The target was the Rieske (2Fe-2S) protein from Flavobacteriaceae.

Target sequence: MNFRFQLNLNLPEYNDLQFPGNSYATYNHGVRGVVIYNINNQQYAAFELSDPNHPPSSCSGMTVNGVIASCGCDDNEYNVITGELVDGEGEYTMQPYRVQRSGDLLEVFN

Starting minibinder sequence: DSEAVLARIREVFKVIAEKMERLRKEIKEGDSEEARRRLSLKIANAKGLYAVAKENGADAELLEDFEKAIND

Predicted starting complex, target first:
């Protein structure tokens, strides 16, 4: 299962990813979406938005508010900096994706 | 720059620390294997955030707050 997509950080929708501490969520990629977090303009975190501790369903695509991803099915919450569960139940962390920045292009892939 | 990422780390830490304190109280009042397991996961999460905070220039006050929560 291969995916790869690019974000041009000069476009208004993605420009926040030029600034450390900001996240961006897209629901056009991955299983239920991808959240991307800018750590320091060199390192980025990216995670799958399908709740890893809930069977796939219409509500298991997580929504992001700030640095917290929340499952619509239950009380599961994850921090988008490390992908680890901050509330709720489960043994799995969010599925990570790799991120590579080249100039103003950000590439996300598995 | 690093101030913005540290503000976000503080936001997450606050959530984790509140939940850790609740779990520690629960364990004192009626120790359970489930509560200890949940606390262990919160400690691991806090340790991961601590590493990111330290790598991004967190001040001594923030690092001490992490250490207190982890080592209580």
């Amino acid at each position: 299962m291969n995916f790869r997509f690019q974000l041009n950080l000069n476009l208004p929708e993605y420009n926040d990813l030029q600034f450390p501490g900001n996240s961006y969520a897209t629901y056009n990629h991955g299983v239920r979406g991808v959240v991307i977090y800018n750590i320091n303009n060199q390192q980025y975190a990216a995670f799958e938005l399908s709740d890893p501790n809930h069977p796939p369903s219409s509500c298991s695509g997580m929504t992001v508010n700030g640095v917290i991803a929340s499952c619509g099915c239950d009380d599961n919450e994850y921090n988008v900096i490390t992908g680890e569960l901050v509330d709720g139940e489960g043994e799995y962390t969010m599925q990570p994706y790799r991120v590579q920045r080249s100039g103003d292009l950000l590439e996300v892939f598995n | 720059d690093s101030e913005a990422v540290l503000a976000r780390i503080r936001e997450v830490f606050k959530v984790i620390a509140e939940k850790m304190e609740r779990l520690r109280k629960e364990i004192k009042e009626g120790d359970s294997e489930e509560a200890r397991r949940r606390l262990s996961l919160k400690i691991a999460n806090a340790k991961g955030l601590y590493a990111v905070a330290k790598e991004n220039g967190a001040d001594a006050e923030l690092l001490e707050d992490f250490e207190k929560a982890i080592n209580d």

All structures and binding effects described here were predicted by computation, and none was measured.

In the first trial, grafting V5I+L49S onto the starting sequence was predicted to loosen its grip on the target greatly. V5, on the binder's first helix, had rested against the target's Y37 and I39, while L49, on the second helix, lay against the target's I81. The variant could not be placed reliably. A small, polar serine would cover isoleucine poorly, but the extra bulk at position 5 might also have contributed.

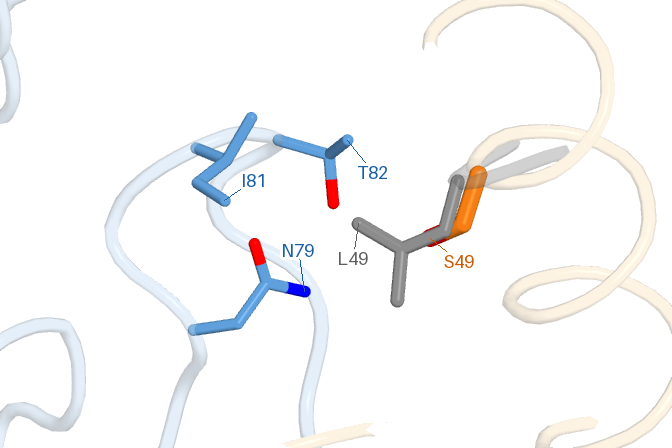
L49S laid onto the earlier design's pose near the target's N79, I81 and T82, with the old side chain gray, the new one orange and target residues blue. Here and below, any dashes link polar atoms that lie close in one sampled model; the text goes by what most predictions agree on, which may be fewer bonds.

The computed outcome of A4V+K19A was a large loss of binding. The binder's A4 had only grazed the target's P20 and G21, whereas K19 had touched the target's V86 and formed a salt bridge with its D87. Alanine has neither the reach nor the charge for that pairing. This was a plausible cause, although the variant's position was too uncertain to check it.

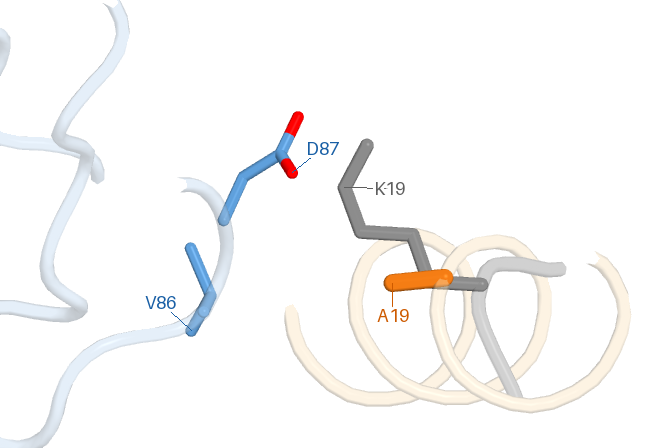
K19A beside the target's V86 and D87.

Once E21A+R22K was made, the binder was predicted to grip the target more tightly than the parent sequence did. Neither of these first-helix positions made lasting contact with the target before or after, so the contacts did not explain the gain. Both mutations were carried forward into the new parent sequence.

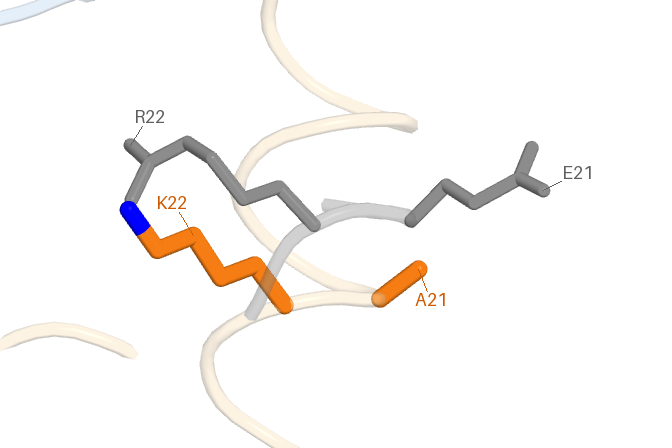
E21A+R22K, with no target residue close enough to be drawn.

The variant A4K+N45Q showed a loss in predicted affinity. The new K4 reached the target's G21 and hydrogen-bonded to its N22. On the second helix, N45 had touched the target's E84 and hydrogen-bonded to its N79 and L85 backbone; the longer Q45 kept the E84 and L85 contacts but missed N79. The binder's E11 gained contact with the target's V67, while V5 lost the target's I39 and L49 lost its I81 and T82. These losses may have outweighed the additions, and the parent sequence stayed.

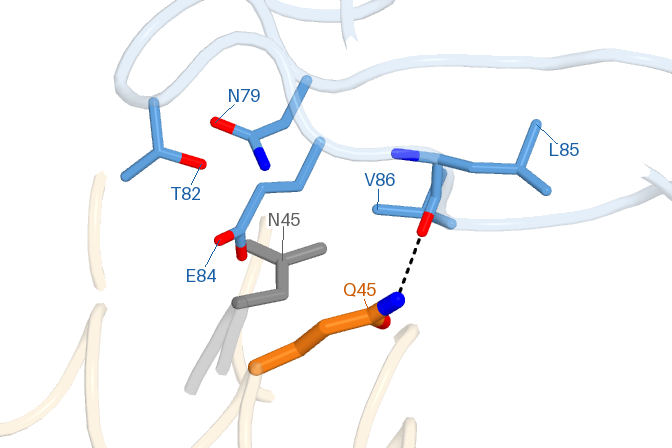
N45Q among the target's N79, T82, E84, L85 and V86.

With V12L+N45Q, the binder was expected to bind far less tightly than the parent sequence. V12, on the first helix, had sat against the target's V67 and N79, so both mutations lengthened side chains that met N79. Crowding was conceivable, but no dependable model of the complex emerged, and neither mutation could be blamed alone.

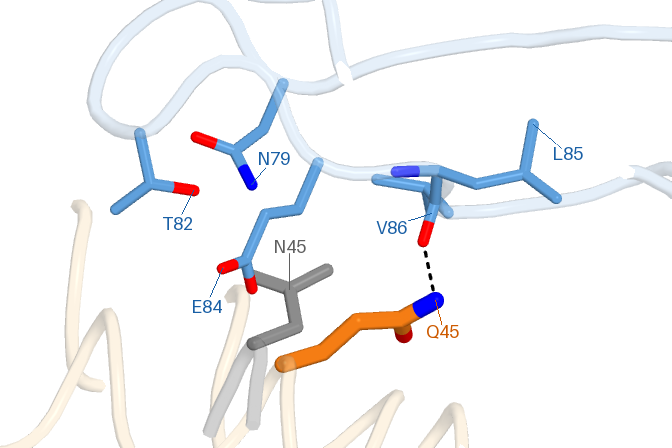
N45Q with the target's N79, T82, E84, L85 and V86 around it.

Adding E3S+N45Q to the parent sequence sharply weakened its modelled grip. Binder position 3 stayed clear of the target. Q45 again held the target's E84 and L85 backbone without bonding to N79, and L49 lost the target's T82. The binder's K42 gained a hydrogen bond to the L85 backbone, and its E34 no longer lay near the like-charged target residue E89. The missing N79 bond was a suspect, but these mixed changes did not explain so large a drop.

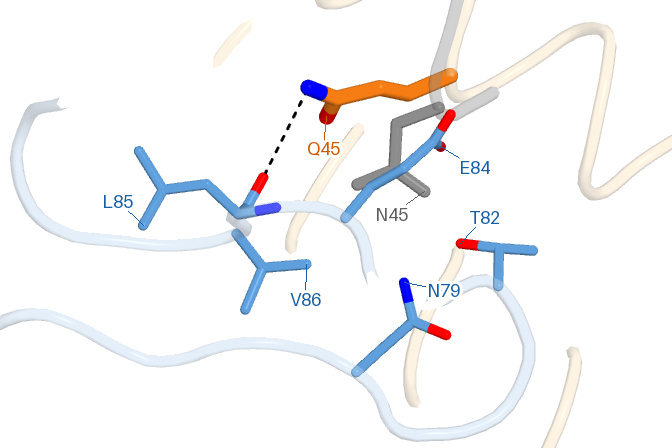
N45Q near the target's N79, E84 and L85, with T82 and V86 also drawn.

The predicted result of K19F+N45A was a severe loss of binding, with no trustworthy placement on the target. Phenylalanine at binder position 19 could not form the salt bridge to the target's D87, and alanine at 45 had no side-chain amide to offer its N79 and L85. Polar anchors were removed from both helices at once, so their separate costs remained unknown.

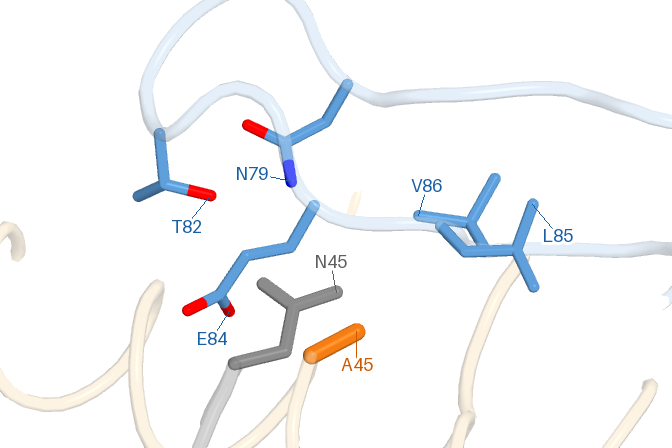
N45A facing the target's N79, T82, E84, L85 and V86.

After E11R+L41I, the computed grip was much looser than that of the parent sequence. The binder's E11 had only brushed the target's V67, and L41, on the second helix, had only brushed its G90 and E91. One mutation reversed a charge and the other moved a branch closer to the helix backbone. The variant's placement was uncertain, and such light contacts did not explain the loss.

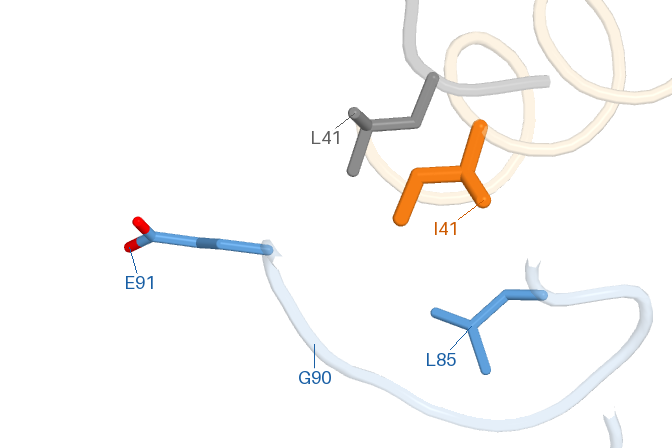
L41I beside the target's L85, G90 and E91.

For V5W+N45K, predicted affinity fell steeply. The binder's V5 had been nestled against the target's P20 and I39, where tryptophan may have been too large. Lysine at binder position 45 might seem suited to the target's acidic E84, but it cannot both donate and accept hydrogen bonds as an amide does. Without a reliable structure, both explanations remained inferences.

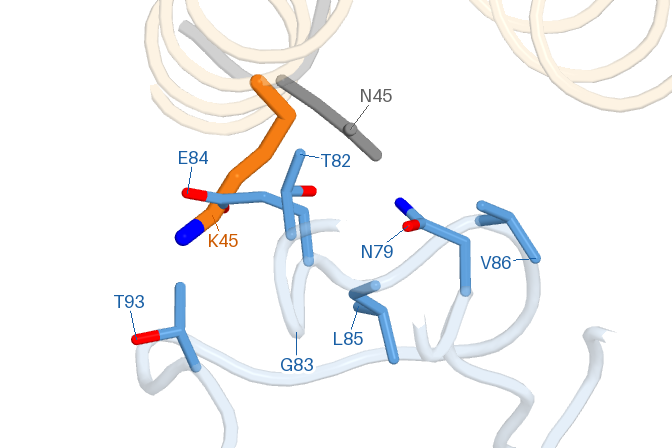
N45K laid onto the earlier design's pose near the target's N79, T82, G83, E84, L85, V86 and T93.

The I9V+L41W variant was predicted to bind much more weakly than the parent sequence, and its position on the target was unresolved. The binder's I9 had made only glancing contact with the target's I81, as had L41 with its G90 and E91. Valine removed a little hydrophobic surface, while tryptophan brought a bulky ring to the edge of that target loop. Either might have disturbed the fit.

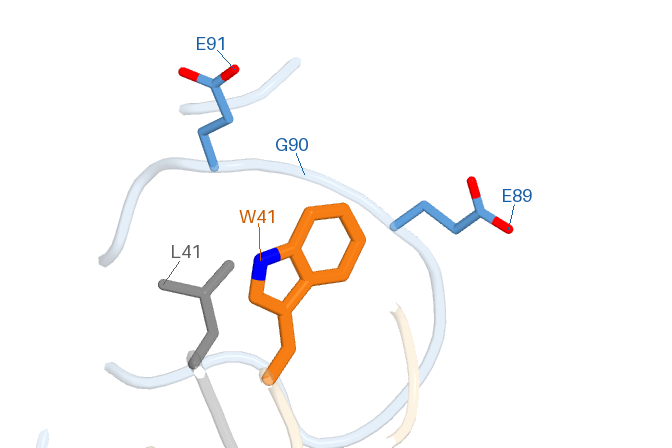
L41W beside the target's E89, G90 and E91.

Grafting I9V+I16F onto the parent sequence also loosened its predicted grip greatly. I16, on the binder's first helix, had leaned against the target's V86, and a rigid phenyl ring may not have fitted there. No credible arrangement of the complex was found. Since I9V was shared with the previous trial, it remained an equally possible cause.

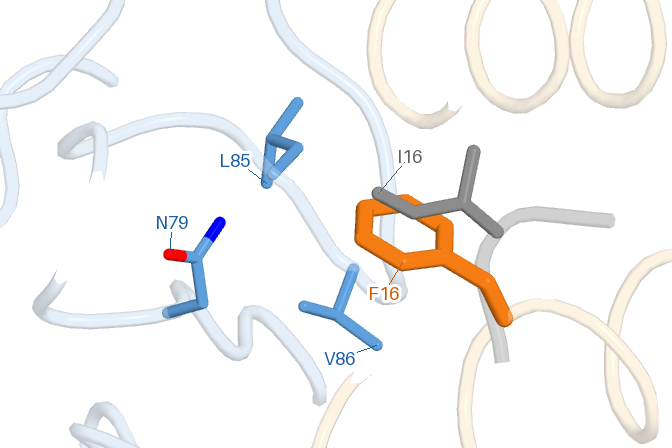
I16F near the target's N79, L85 and V86.

The outcome of S2R+L41Q was a loss of computed binding. Position 2, in the binder's opening loop, stayed off the target. Q41 used its amide to hydrogen-bond to the backbone of the target's G90, which leucine could not do. However, the binder's V5 traded the target's I39 for N40, and L49 lost the target's T82. The new bond apparently did not make up for poorer packing elsewhere.

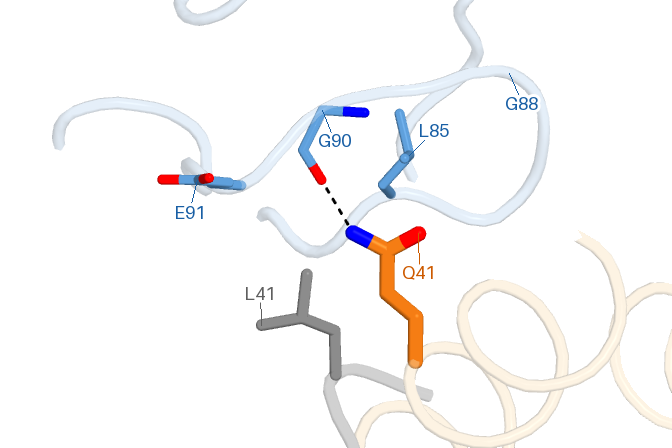
L41Q with the target's L85, G88, G90 and E91.

With R8L+N45M in place, the binder was expected to hold the target far more loosely than the parent sequence did. R8, on the first helix, had touched the target's G21 and V67 and hydrogen-bonded to the G21 backbone. Leucine and methionine could offer packing, but could not replace the side-chain hydrogen bonds of R8 and N45. That may be why the variant found no convincing seat on the target.

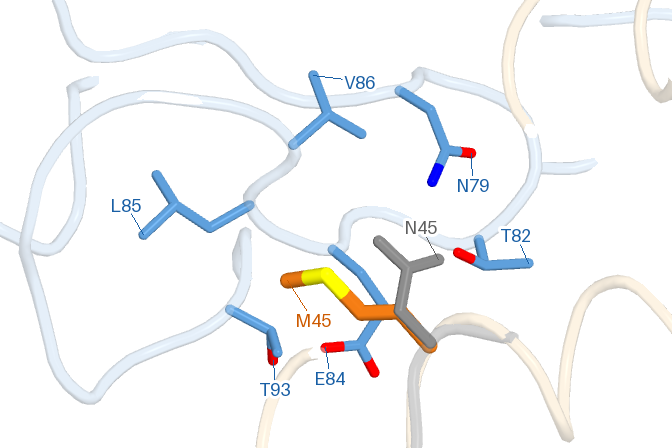
N45M laid onto the earlier design's pose among the target's N79, T82, E84, L85, V86 and T93.

The variant R38E+L49K showed a large drop in modelled affinity and could not be positioned with confidence. R38, on the binder's second helix, had formed a salt bridge with the target's E89, which glutamate would be expected to repel. Lysine at binder position 49 put a charge where leucine had covered the target's I81 and T82. Both changes looked chemically unfavorable, but they were not tested separately.

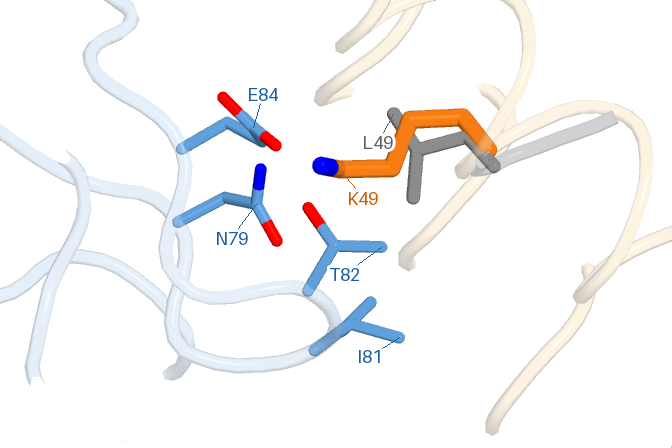
L49K laid onto the earlier design's pose near the target's N79, I81, T82 and E84.

The binder carrying V12L+A44R was predicted to bind more tightly than the parent sequence. A44, on the second helix, had made no lasting contact, whereas R44 reached a salt bridge with the target's E84 and a hydrogen bond to its E91 backbone. L12 kept the target's N79 but lost V67. The binder's V5 and V52 gained contact with the target's I81, while R8 lost its bond to the target's G21, and V15 and I16 left its V86. Arginine's reach into an acidic patch was the most evident explanation, though it was not isolated. Both mutations were kept, including V12L, which had fared badly alongside N45Q.

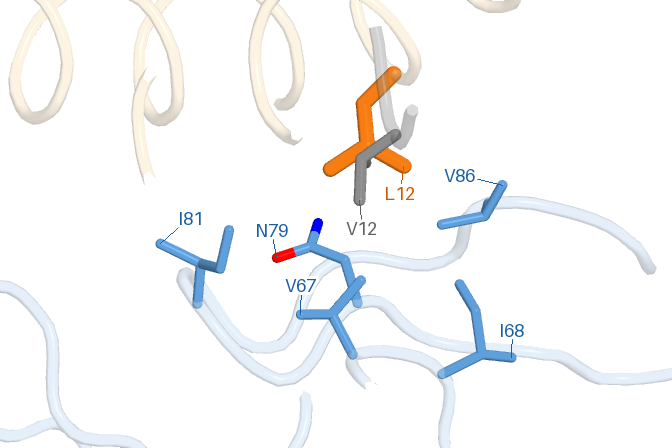
V12L among the target's V67, I68, N79, I81 and V86.

Introducing A4K+R8N improved the predicted grip of this new parent sequence. K4 again touched the target's G21 and hydrogen-bonded to its N22. R8 had by now retained only the target's V67; the shorter N8 kept that contact and hydrogen-bonded to the target's Y37 and G21 backbone. The binder's V5 moved from the target's I81 to P20, L12 gained its V67 and K19 lay against its D87, while L41 lost its E91. A compact amide seemed to suit this polar spot, though K4 may have shared the credit. Both mutations were carried forward.

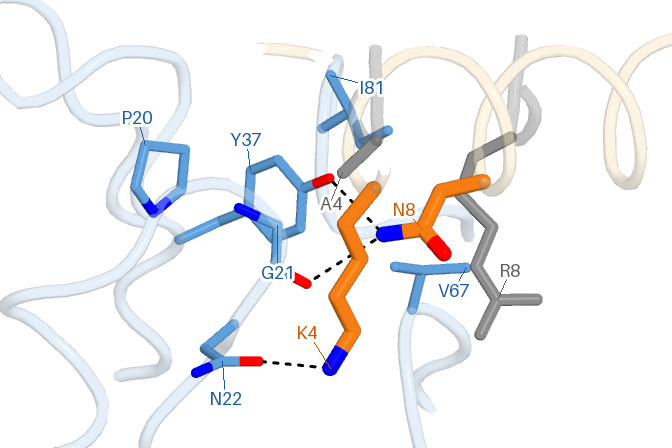
A4K+R8N beside the target's P20, G21, N22, Y37, V67 and I81.

The computed outcome of I16V+N45Q was a gain in binding. Binder position 16 had no persistent target contact before or after. This time Q45 preserved the hydrogen bond to the target's N79, along with the E84 contact and the bond to the L85 backbone. The binder's K19 gained the target's V86 and K42 bonded to its L85 backbone, while R44 lost some packing against E84. Glutamine had appeared only in losing variants until then, so its fit probably depended on its surroundings, perhaps the smaller V16 or the earlier mutations. The pair joined the parent sequence.

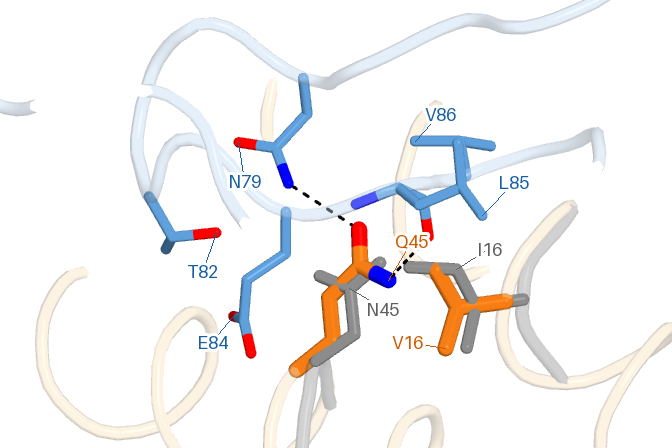
I16V+N45Q, with the target's N79, T82, E84, L85 and V86.

Once V5Y+R38Y was made, the binder was predicted to grip far more loosely than the parent sequence, and no dependable complex was obtained. Tyrosine at binder position 5 may have crowded the target's P20 and I39, in keeping with the earlier losses involving isoleucine and tryptophan there. Tyrosine at 38 also lacked the charge needed for the salt bridge with the target's E89.

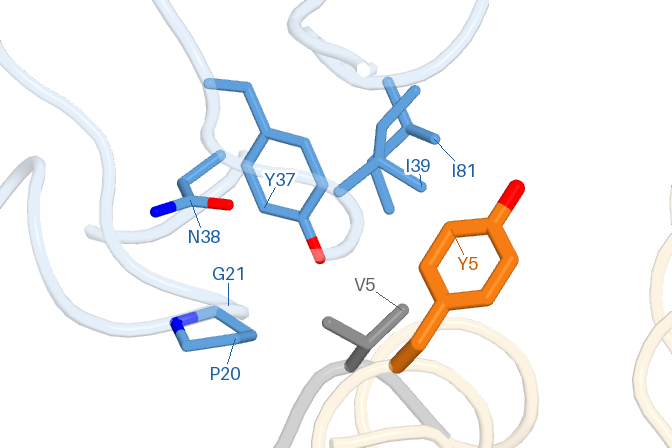
V5Y near the target's P20, G21, Y37, N38, I39 and I81.

The variant S32T+A46M showed no real change in predicted affinity. Neither binder position 32, in the loop between the helices, nor 46, on the second helix, engaged the target before or after. K19 lost its contact with the target's V86, at little apparent cost. The parent sequence was retained.

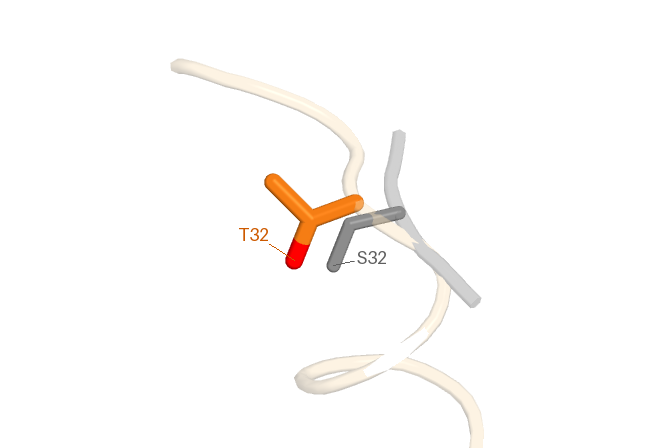
S32T, with no target residue near enough to be drawn.

The best design overall therefore carried A4K+R8N+V12L+I16V+E21A+R22K+A44R+N45Q. It was predicted to bind far better than the starting design, with a confidently modelled interface.

Final sequence: DSEKVLANIRELFKVVAEKMAKLRKEIKEGDSEEARRRLSLKIRQAKGLYAVAKENGADAELLEDFEKAIND

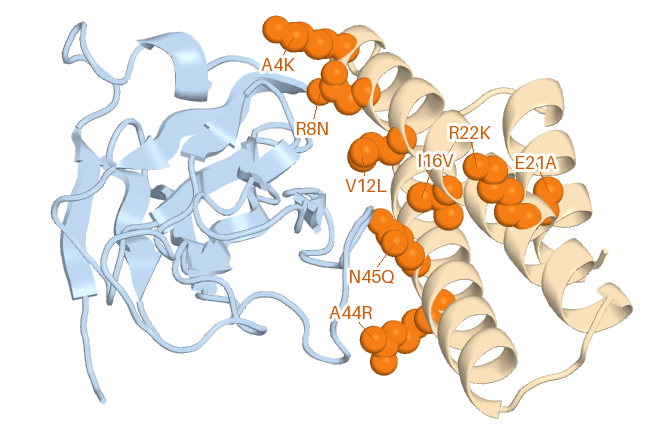
The whole final complex, with the target pale blue, the binder pale orange and side chains that differ from the start shown as orange spheres.

Along the first helix, the predictions favored hydrogen-bonding side chains beside modest hydrophobic ones. The binder's K4 met the target's N22, and N8 met its Y37 and G21 backbone. A small V5 fitted against the target's P20 and I39, L12 covered its V67, N79 and I81, and V15 lay against its V86.

Along the second helix, they favored an amide at binder position 45 that could bond to both the target's N79 and its L85 backbone, with glutamine succeeding only where it kept both. The binder's hydrophobic L49 and V52 covered the target's I81, and N56 bonded to its N40. The target's acidic loop was best matched by long, positive binder side chains: K19 for D87, R38 for E89 and R44 for E84, with K42 bonding to the L85 and V86 backbone.

The predictions disfavored variants with larger residues at binder position 5, aromatic rings at 16 or 41, polar residues at 49, no amide at 45, or no positive charge at 19 or 38. Because every mutation was tested with a partner, these preferences remained inferences, and several mutations appeared in both losing and winning designs.